# Nanobody substitutions against a DUF4174 domain-containing protein

The target is a DUF4174 domain-containing protein from Cyanobacteriota.

Target sequence: MGMQSGTETKSSFHLDNYQWHYRALLIFSPTEQDSDFQEQIMLLRREQGGLQERELKLVYLFQDGESHADQTAISEPIAEQIRMQFAVEPDEFAVILVGKDGTQKHRYAKPISARELFGAVDAMAMRQYEMQHKR

Starting nanobody, numbered sequentially: QVQLQESGGGLVQAGGSLRLSCAASGTILSNYVMGWYRQAPGKEREFVAAITYRGLANYADSVKGRFTISRDNAKNTVYLQMNSLKPEDTAVYYCAVWRVRNLYDDEVDYWGQGTQVTVSS

Co-folded model of the target and the binder:
């Protein structure tokens, strides 16, 4: 089912709004039915505290499905722009970690564990500065 | 539409074991997770274990190391092997099937009717 016209657009998602506020984990999947996608979500499901501590937002980007972040729909044109920005093919499963500076830090072709994700985030210079309780 | 039938509940002494089964009518698609919840008298229903189509399992901390979930996709059946049972495990155990959409909210698509597990001290 494609996007329907007539929906208000004033709450449109823009990844640039995360820059210098949040890290992002972009989860690209061909469909919502993809087994890698299901496993990725299950690997992180009981880790909300660790995600919140690291200010890490998940962004779900489907080629065929309802793309979204924080329960906000992401339009097909915007999802396509993000897919092109990160060079992800329509039939590809990919997980991309984006730092607070808006740049790609890691790219994974398979689901990753919370331990691996948090380790990658905790190794970042800005994260280490934050953990020293600097403002 | 999917209907879920649990079996294997009963009365067991502390330290004992039980194996729960849940058979689903019809075909469970590969994007569905199968699992178990439980509800003790006077308490909220709580997550116990889940398993993906490809066999990735997740457990509540209270049962980790004692319970094992497994899945037979050809039979549309999920199992919960419960070892080292404690009186605190006494509850009605519900089979559940759902799709995982995000980290925050699980809306279970299908529930079983439940099977009683009672662990005597």
């Amino acid at each position: 089912m494609g996007m329907q016209s007539g929906t208000e657009t004033k709450s449109s998602f823009h990844l640039d709004n995360y820059q210098w506020h949040y890290r992002a984990l972009l989860i690209f999947s061909p469909t919502e039915q993809d087994s890698d996608f299901q496993e990725q979500i299950m690997l992180l499901r009981r880790e909300q505290g660790g995600l919140q501590e690291r200010e890490l937002k998940l962004v779900y980007l489907f080629q065929d499905g309802e793309s979204h972040a924080d329960q906000t729909a992401i339009s097909e044109p915007i999802a396509e722009q993000i897919r092109m920005q990160f060079a992800v093919e329509p039939d590809e499963f990919a997980v991309i970690l984006v730092g607070k500076d808006g740049t790609q830090k890691h790219r994974y072709a398979k689901p990753i564990s919370a331990r691996e994700l948090f380790g990658a985030v905790d190794a970042m210079a800005m994260r280490q500065y934050e953990m020293q309780h600097k403002r | 539409q999917v209907q879920l039938q649990e079996s294997g509940g009963g009365l067991v002494q502390a330290g004992g074991s039980l194996r729960l089964s849940c058979a689903a009518s019809g075909t469970i698609l590969s994007n569905y997770v199968m699992g178990w919840y439980r509800q003790a008298p006077g308490k909220e229903r709580e997550f116990v274990a889940a398993i993906t189509y490809r066999g990735l399992a997740n457990y509540a901390d209270s049962v980790k190391g004692r319970f094992t979930i497994s899945r037979d996709n050809a039979k549309n059946t999920v199992y919960l092997q419960m070892n080292s049972l404690k009186p605190e495990d006494t509850a009605v155990y519900y089979c559940a099937v759902w799709r995982v959409r995000n980290l925050y909210d699980d809306e279970v698509d299908y529930w079983g009717q439940g099977t009683q597990v009672t662990v005597s001290s």

All structures and binding effects described here are computed, and none has been measured experimentally.

## Design 1: R101Y

Binder R101, in CDR3, only grazes target F37 and H68. R101Y is favored by the calculation and becomes the running best. Tyrosine lies against target E32, F37, Y60, F62 and H68, with a backbone hydrogen bond to Y60. This largely aromatic patch probably suits a ring better than a flexible, charged chain.

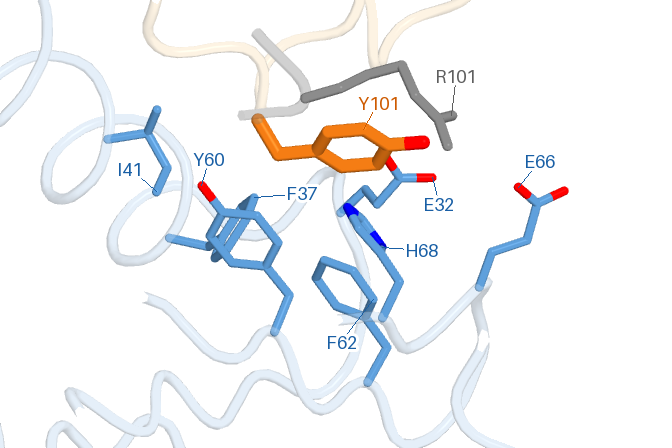
R101Y, with the old side chain gray, the new orange, and target residues including F37, Y60 and H68 blue. In every panel, a dashed line is a polar contact in that particular model; the text counts only contacts that most of the models share.

## Design 2: S30R and Y101W

The backbone of binder S30, in CDR1, hydrogen-bonds to target Q38, while binder Y101 occupies the aromatic patch. The calculation strongly disfavors this pair. No reliable binding mode emerges; either larger side chain could be hard to accommodate.

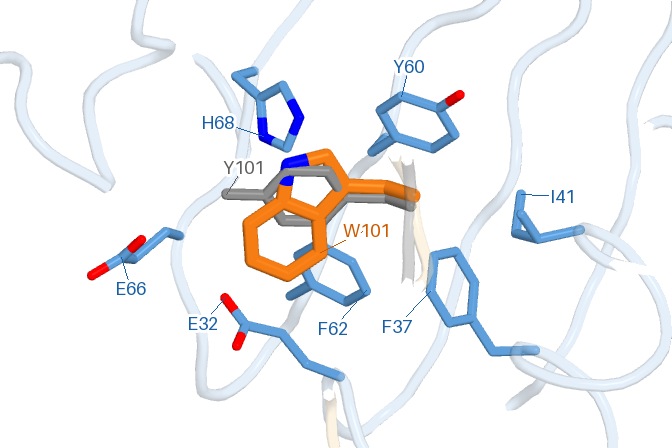
Y101W beside target F37, Y60 and F62.

## Design 3: N31Y, Y53G and R99Q

Binder N31 touches target E32 and Q33, binder Y53 brushes target Q38, and binder R99 forms a salt bridge with E32. Replacing all three is strongly disfavored. The placement becomes uncertain, so lost polar bonding to E32 is only a possible cause.

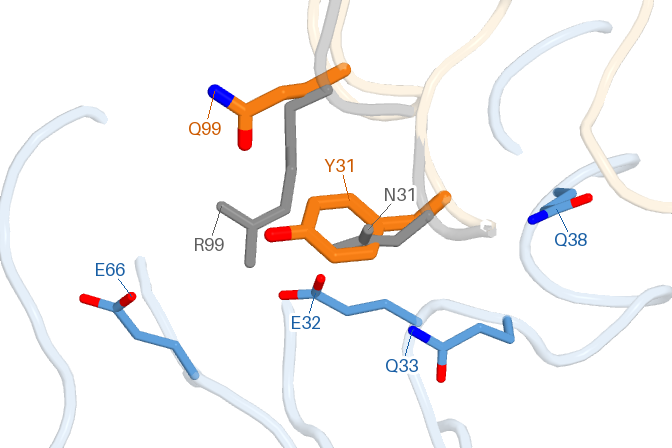
N31Y and R99Q near target E32, Q33 and Q38.

## Design 4: T52N

Binder T52, in CDR2, rests against target Q38 and M42. T52N is strongly disfavored by the calculation, which yields no dependable contacts to explain why.

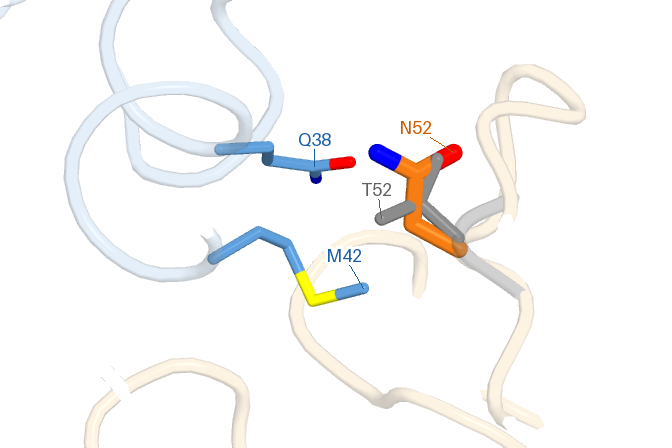
T52N overlaid on the earlier pose, with target Q38 and M42.

## Design 5: L29G

Binder L29, in CDR1, makes no persistent target contact. The calculation is essentially indifferent to L29G, which is not adopted. Glycine likewise stays off the interface, although binder N31 loses its hydrogen bond to target E32.

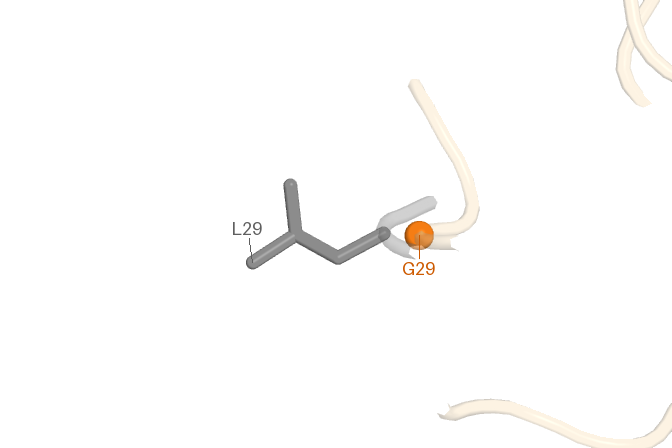
L29G, with no target residue close enough to draw.

## Design 6: T52N and R54H

Binder T52 touches target Q38 and M42; binder R54 meets target S35 and hydrogen-bonds to the Q33 backbone. Together the substitutions are favored, giving a new running best. N52 retains M42, H54 adds Q38 to arginine's contacts, and binder D105 gains a salt bridge with target R46. Since T52N alone is disfavored, histidine may compensate by taking over the Q38 contact.

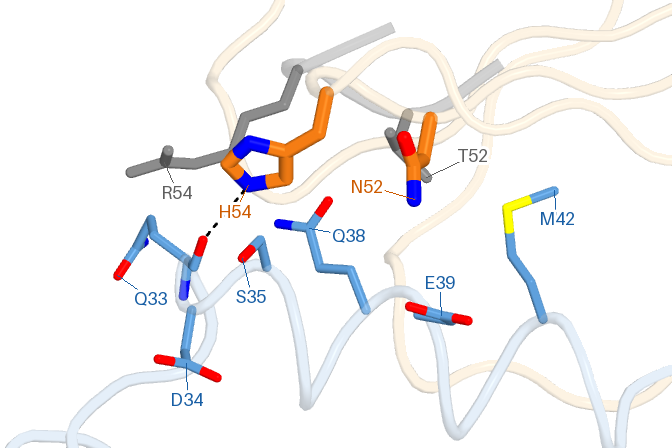
R54H and T52N with target Q33, S35, Q38 and M42.

## Design 7: R99T and Y101I

Binder R99 pairs with target E32, and binder Y101 covers the aromatic patch. This design is strongly disfavored. It cannot be placed confidently, perhaps because a salt bridge and a ring are removed at once.

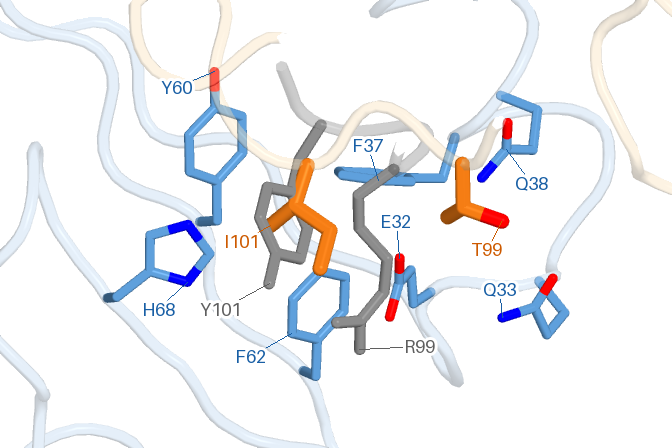
Y101I and R99T near target E32, F37 and Y60.

## Design 8: N52T, Y101R and Y104D

Binder N52, Y101 and Y104 contact target M42, the aromatic patch and Q48, respectively. The calculation disfavors the combination. T52 keeps M42, but R101 retains only target H68, and D104 merely skims target R45 and Q48. Reduced packing at both former tyrosines is a plausible cause.

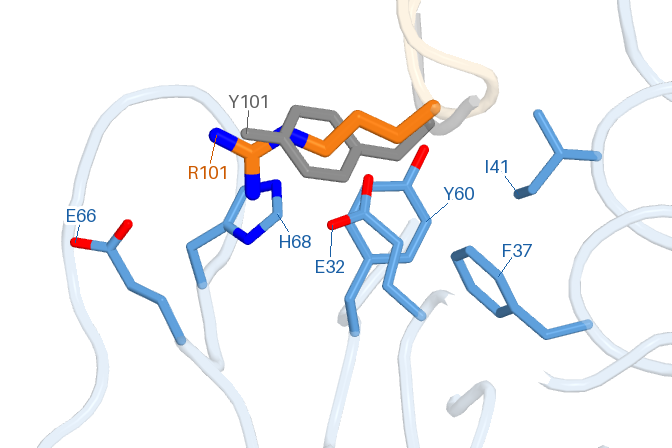
Y101R beside target F37, Y60 and H68.

## Design 9: L29G, N58D and N102S

Binder L29 lies off the interface, N58 grazes target M42, and binder N102 brushes target I41 and R45. The design is favored, and all three substitutions enter the running best. D58 replaces binder D105 as the salt-bridge partner of target R46, the S102 backbone hydrogen-bonds to target R45, and binder L103 reaches target L51. G29 still makes no lasting contact. Better engagement of the arginines may explain the gain, though no substitution can be credited alone.

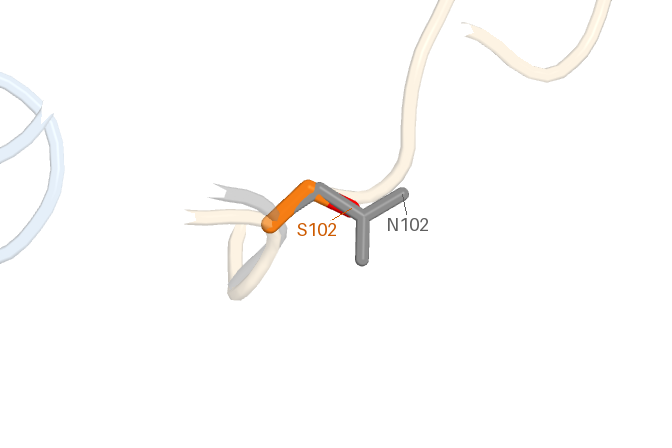
N102S, shown without target residues.

## Design 10: S30Q

Binder S30 bonds to target Q38 through its backbone. S30Q is neither favored nor disfavored, so serine stays. Glutamine keeps that bond and adds packing against target Q33, apparently to little effect.

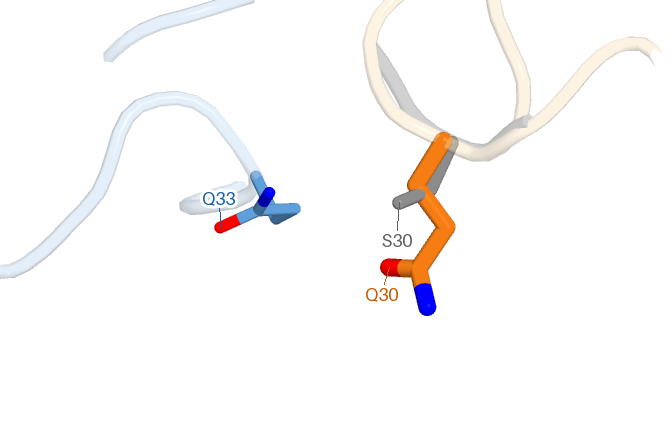
S30Q beside target Q33.

## Design 11: N31L, V100H and Y101F

Binder N31 and V100 both touch target E32, V100 also meets target Q38, and binder Y101 sits on the aromatic patch. The calculation strongly disfavors this set. L31 adds target Q33, and H100 adds target F37 and a hydrogen bond to E32. However, F101 lacks the backbone bond to target Y60, and binder L103 leaves target L51, suggesting that CDR3 shifts.

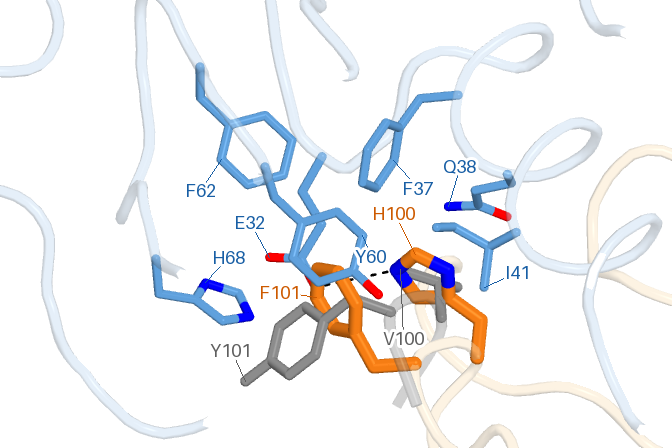
Y101F and V100H with target E32, F37, Q38 and Y60.

## Design 12: N31Y and Y101M

Binder N31 and Y101 share target E32, with Y101 also covering the aromatic patch. Their joint replacement is strongly disfavored. Y31 gains a hydrogen bond to target Q33, but M101 loses target H68 and the backbone bond to Y60. Methionine may be a poor stand-in for a ring, although N31Y could also contribute.

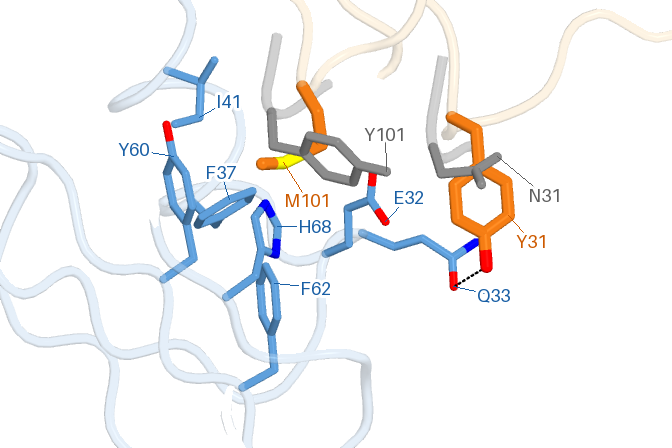
Y101M and N31Y near target Q33, F37 and Y60.

## Design 13: D105E

Binder D105, in CDR3, forms a salt bridge with target R45. D105E is roughly neutral in the calculation and is not kept. Glutamate bonds to R45 through its backbone and leans on target R46, which may offset the lost bridge.

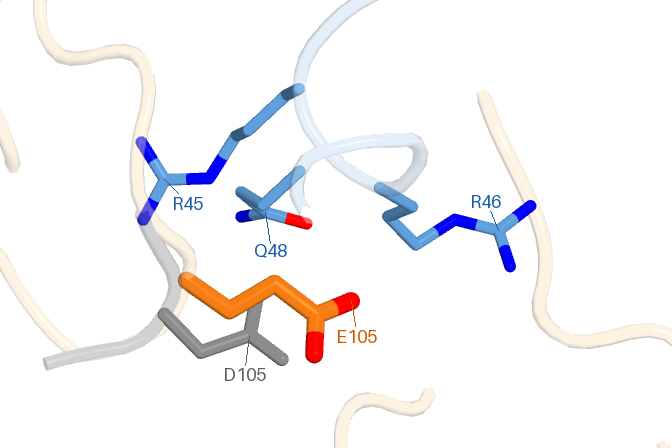
D105E with target R45, R46 and Q48.

## Design 14: Y101F

Binder Y101 contacts target E32, F37, Y60 and H68. The calculation shows no clear preference for or against Y101F, and tyrosine remains. Phenylalanine preserves these contacts and the backbone bond, so the hydroxyl appears dispensable. Design 11's penalty therefore probably involves N31L or V100H.

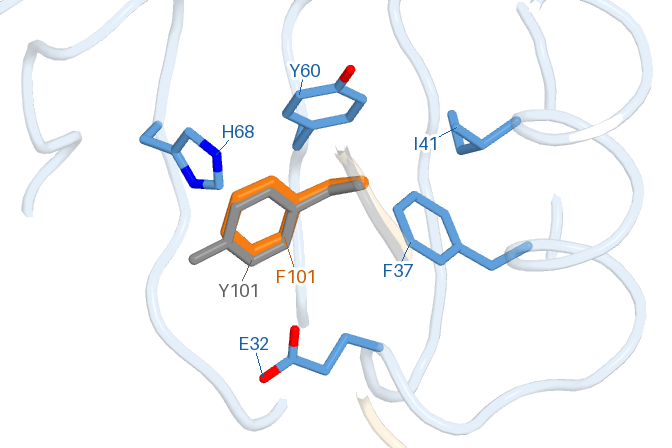
Y101F against target F37, Y60 and H68.

## Design 15: D58K and V100F

Binder D58 pairs with target R46, and binder V100 rests on target E32 and Q38. These substitutions are strongly disfavored. K58 trades the salt bridge for a bond to the target R45 backbone. F100 adds target F37 and I41, but binder Y101 loses its bond to target Y60. Charge repulsion, crowding or both may be responsible.

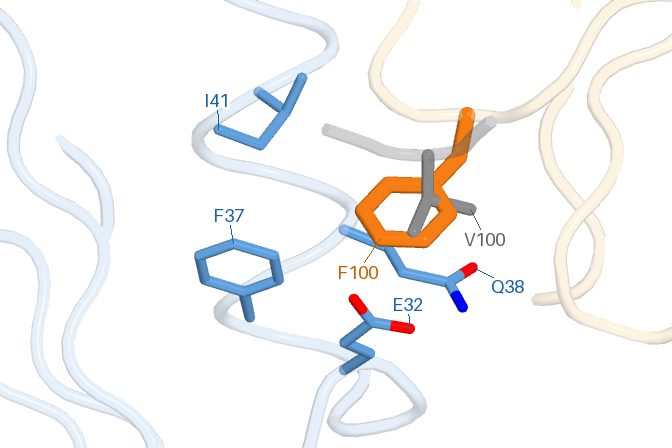
V100F among target E32, F37, Q38 and I41.

## Design 16: D105W

The carboxylate of binder D105 pairs with target R45. D105W is disfavored by the calculation. Tryptophan makes only glancing contact with target R45 and Q48, probably too little to repay the lost salt bridge.

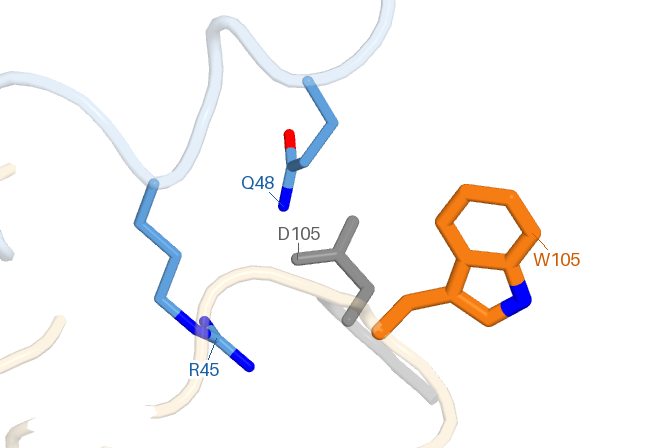
D105W near target R45 and Q48.

## Design 17: H54R, Y104G and V108G

Binder H54 engages target Q33 and S35, binder Y104 meets target R45 and Q48, and binder V108 grazes R45. The calculation strongly disfavors this design. R54 keeps only S35, G104 scarcely reaches Q48, and G108 has no stable contact. Besides these losses, the glycines may make CDR3 too flexible.

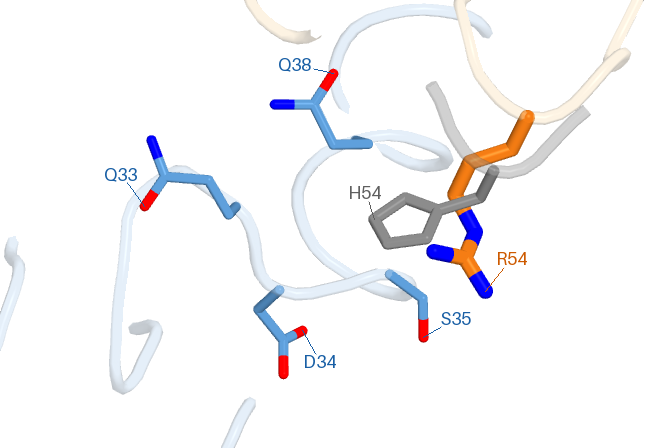
H54R beside target Q33, S35 and Q38.

## Final design: L29G, T52N, R54H, N58D, R101Y and N102S

Design 9 is the overall best, strongly favored over the starting nanobody and modeled with a confident interface.

Final sequence: QVQLQESGGGLVQAGGSLRLSCAASGTIGSNYVMGWYRQAPGKEREFVAAINYHGLADYADSVKGRFTISRDNAKNTVYLQMNSLKPEDTAVYYCAVWRVYSLYDDEVDYWGQGTQVTVSS

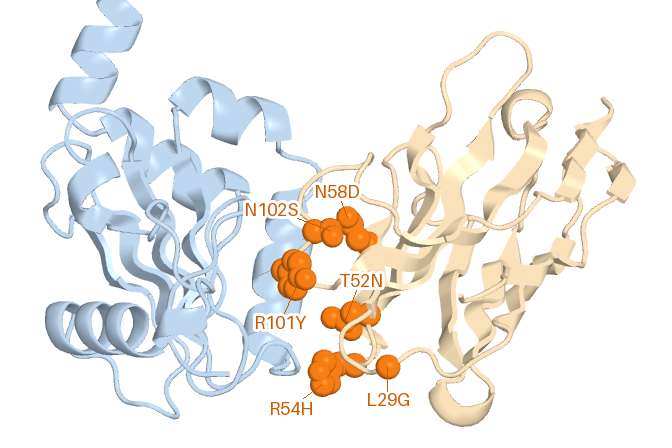
The final complex, with the target pale blue, the binder pale orange and substituted side chains as orange spheres.

## What the predictions favor

The predictions favor tyrosine or phenylalanine at binder position 101, against target F37, Y60 and H68. Compact V100 sits alongside, and binder L103 meets target L44, L51 and L58. Target R46 and R45 appear to suit acidic partners at binder positions 58 and 105, supported by CDR3 backbone hydrogen bonds. In CDR2, N52 against target M42 is favored when accompanied by binder H54.

The calculations argue against T52N alone and tryptophan at binder position 105. On the less direct evidence of combined substitutions, they also discourage tryptophan or nonaromatic residues at 101, rings at 100, a positive charge at 58, and replacing N31, R99 or Y104.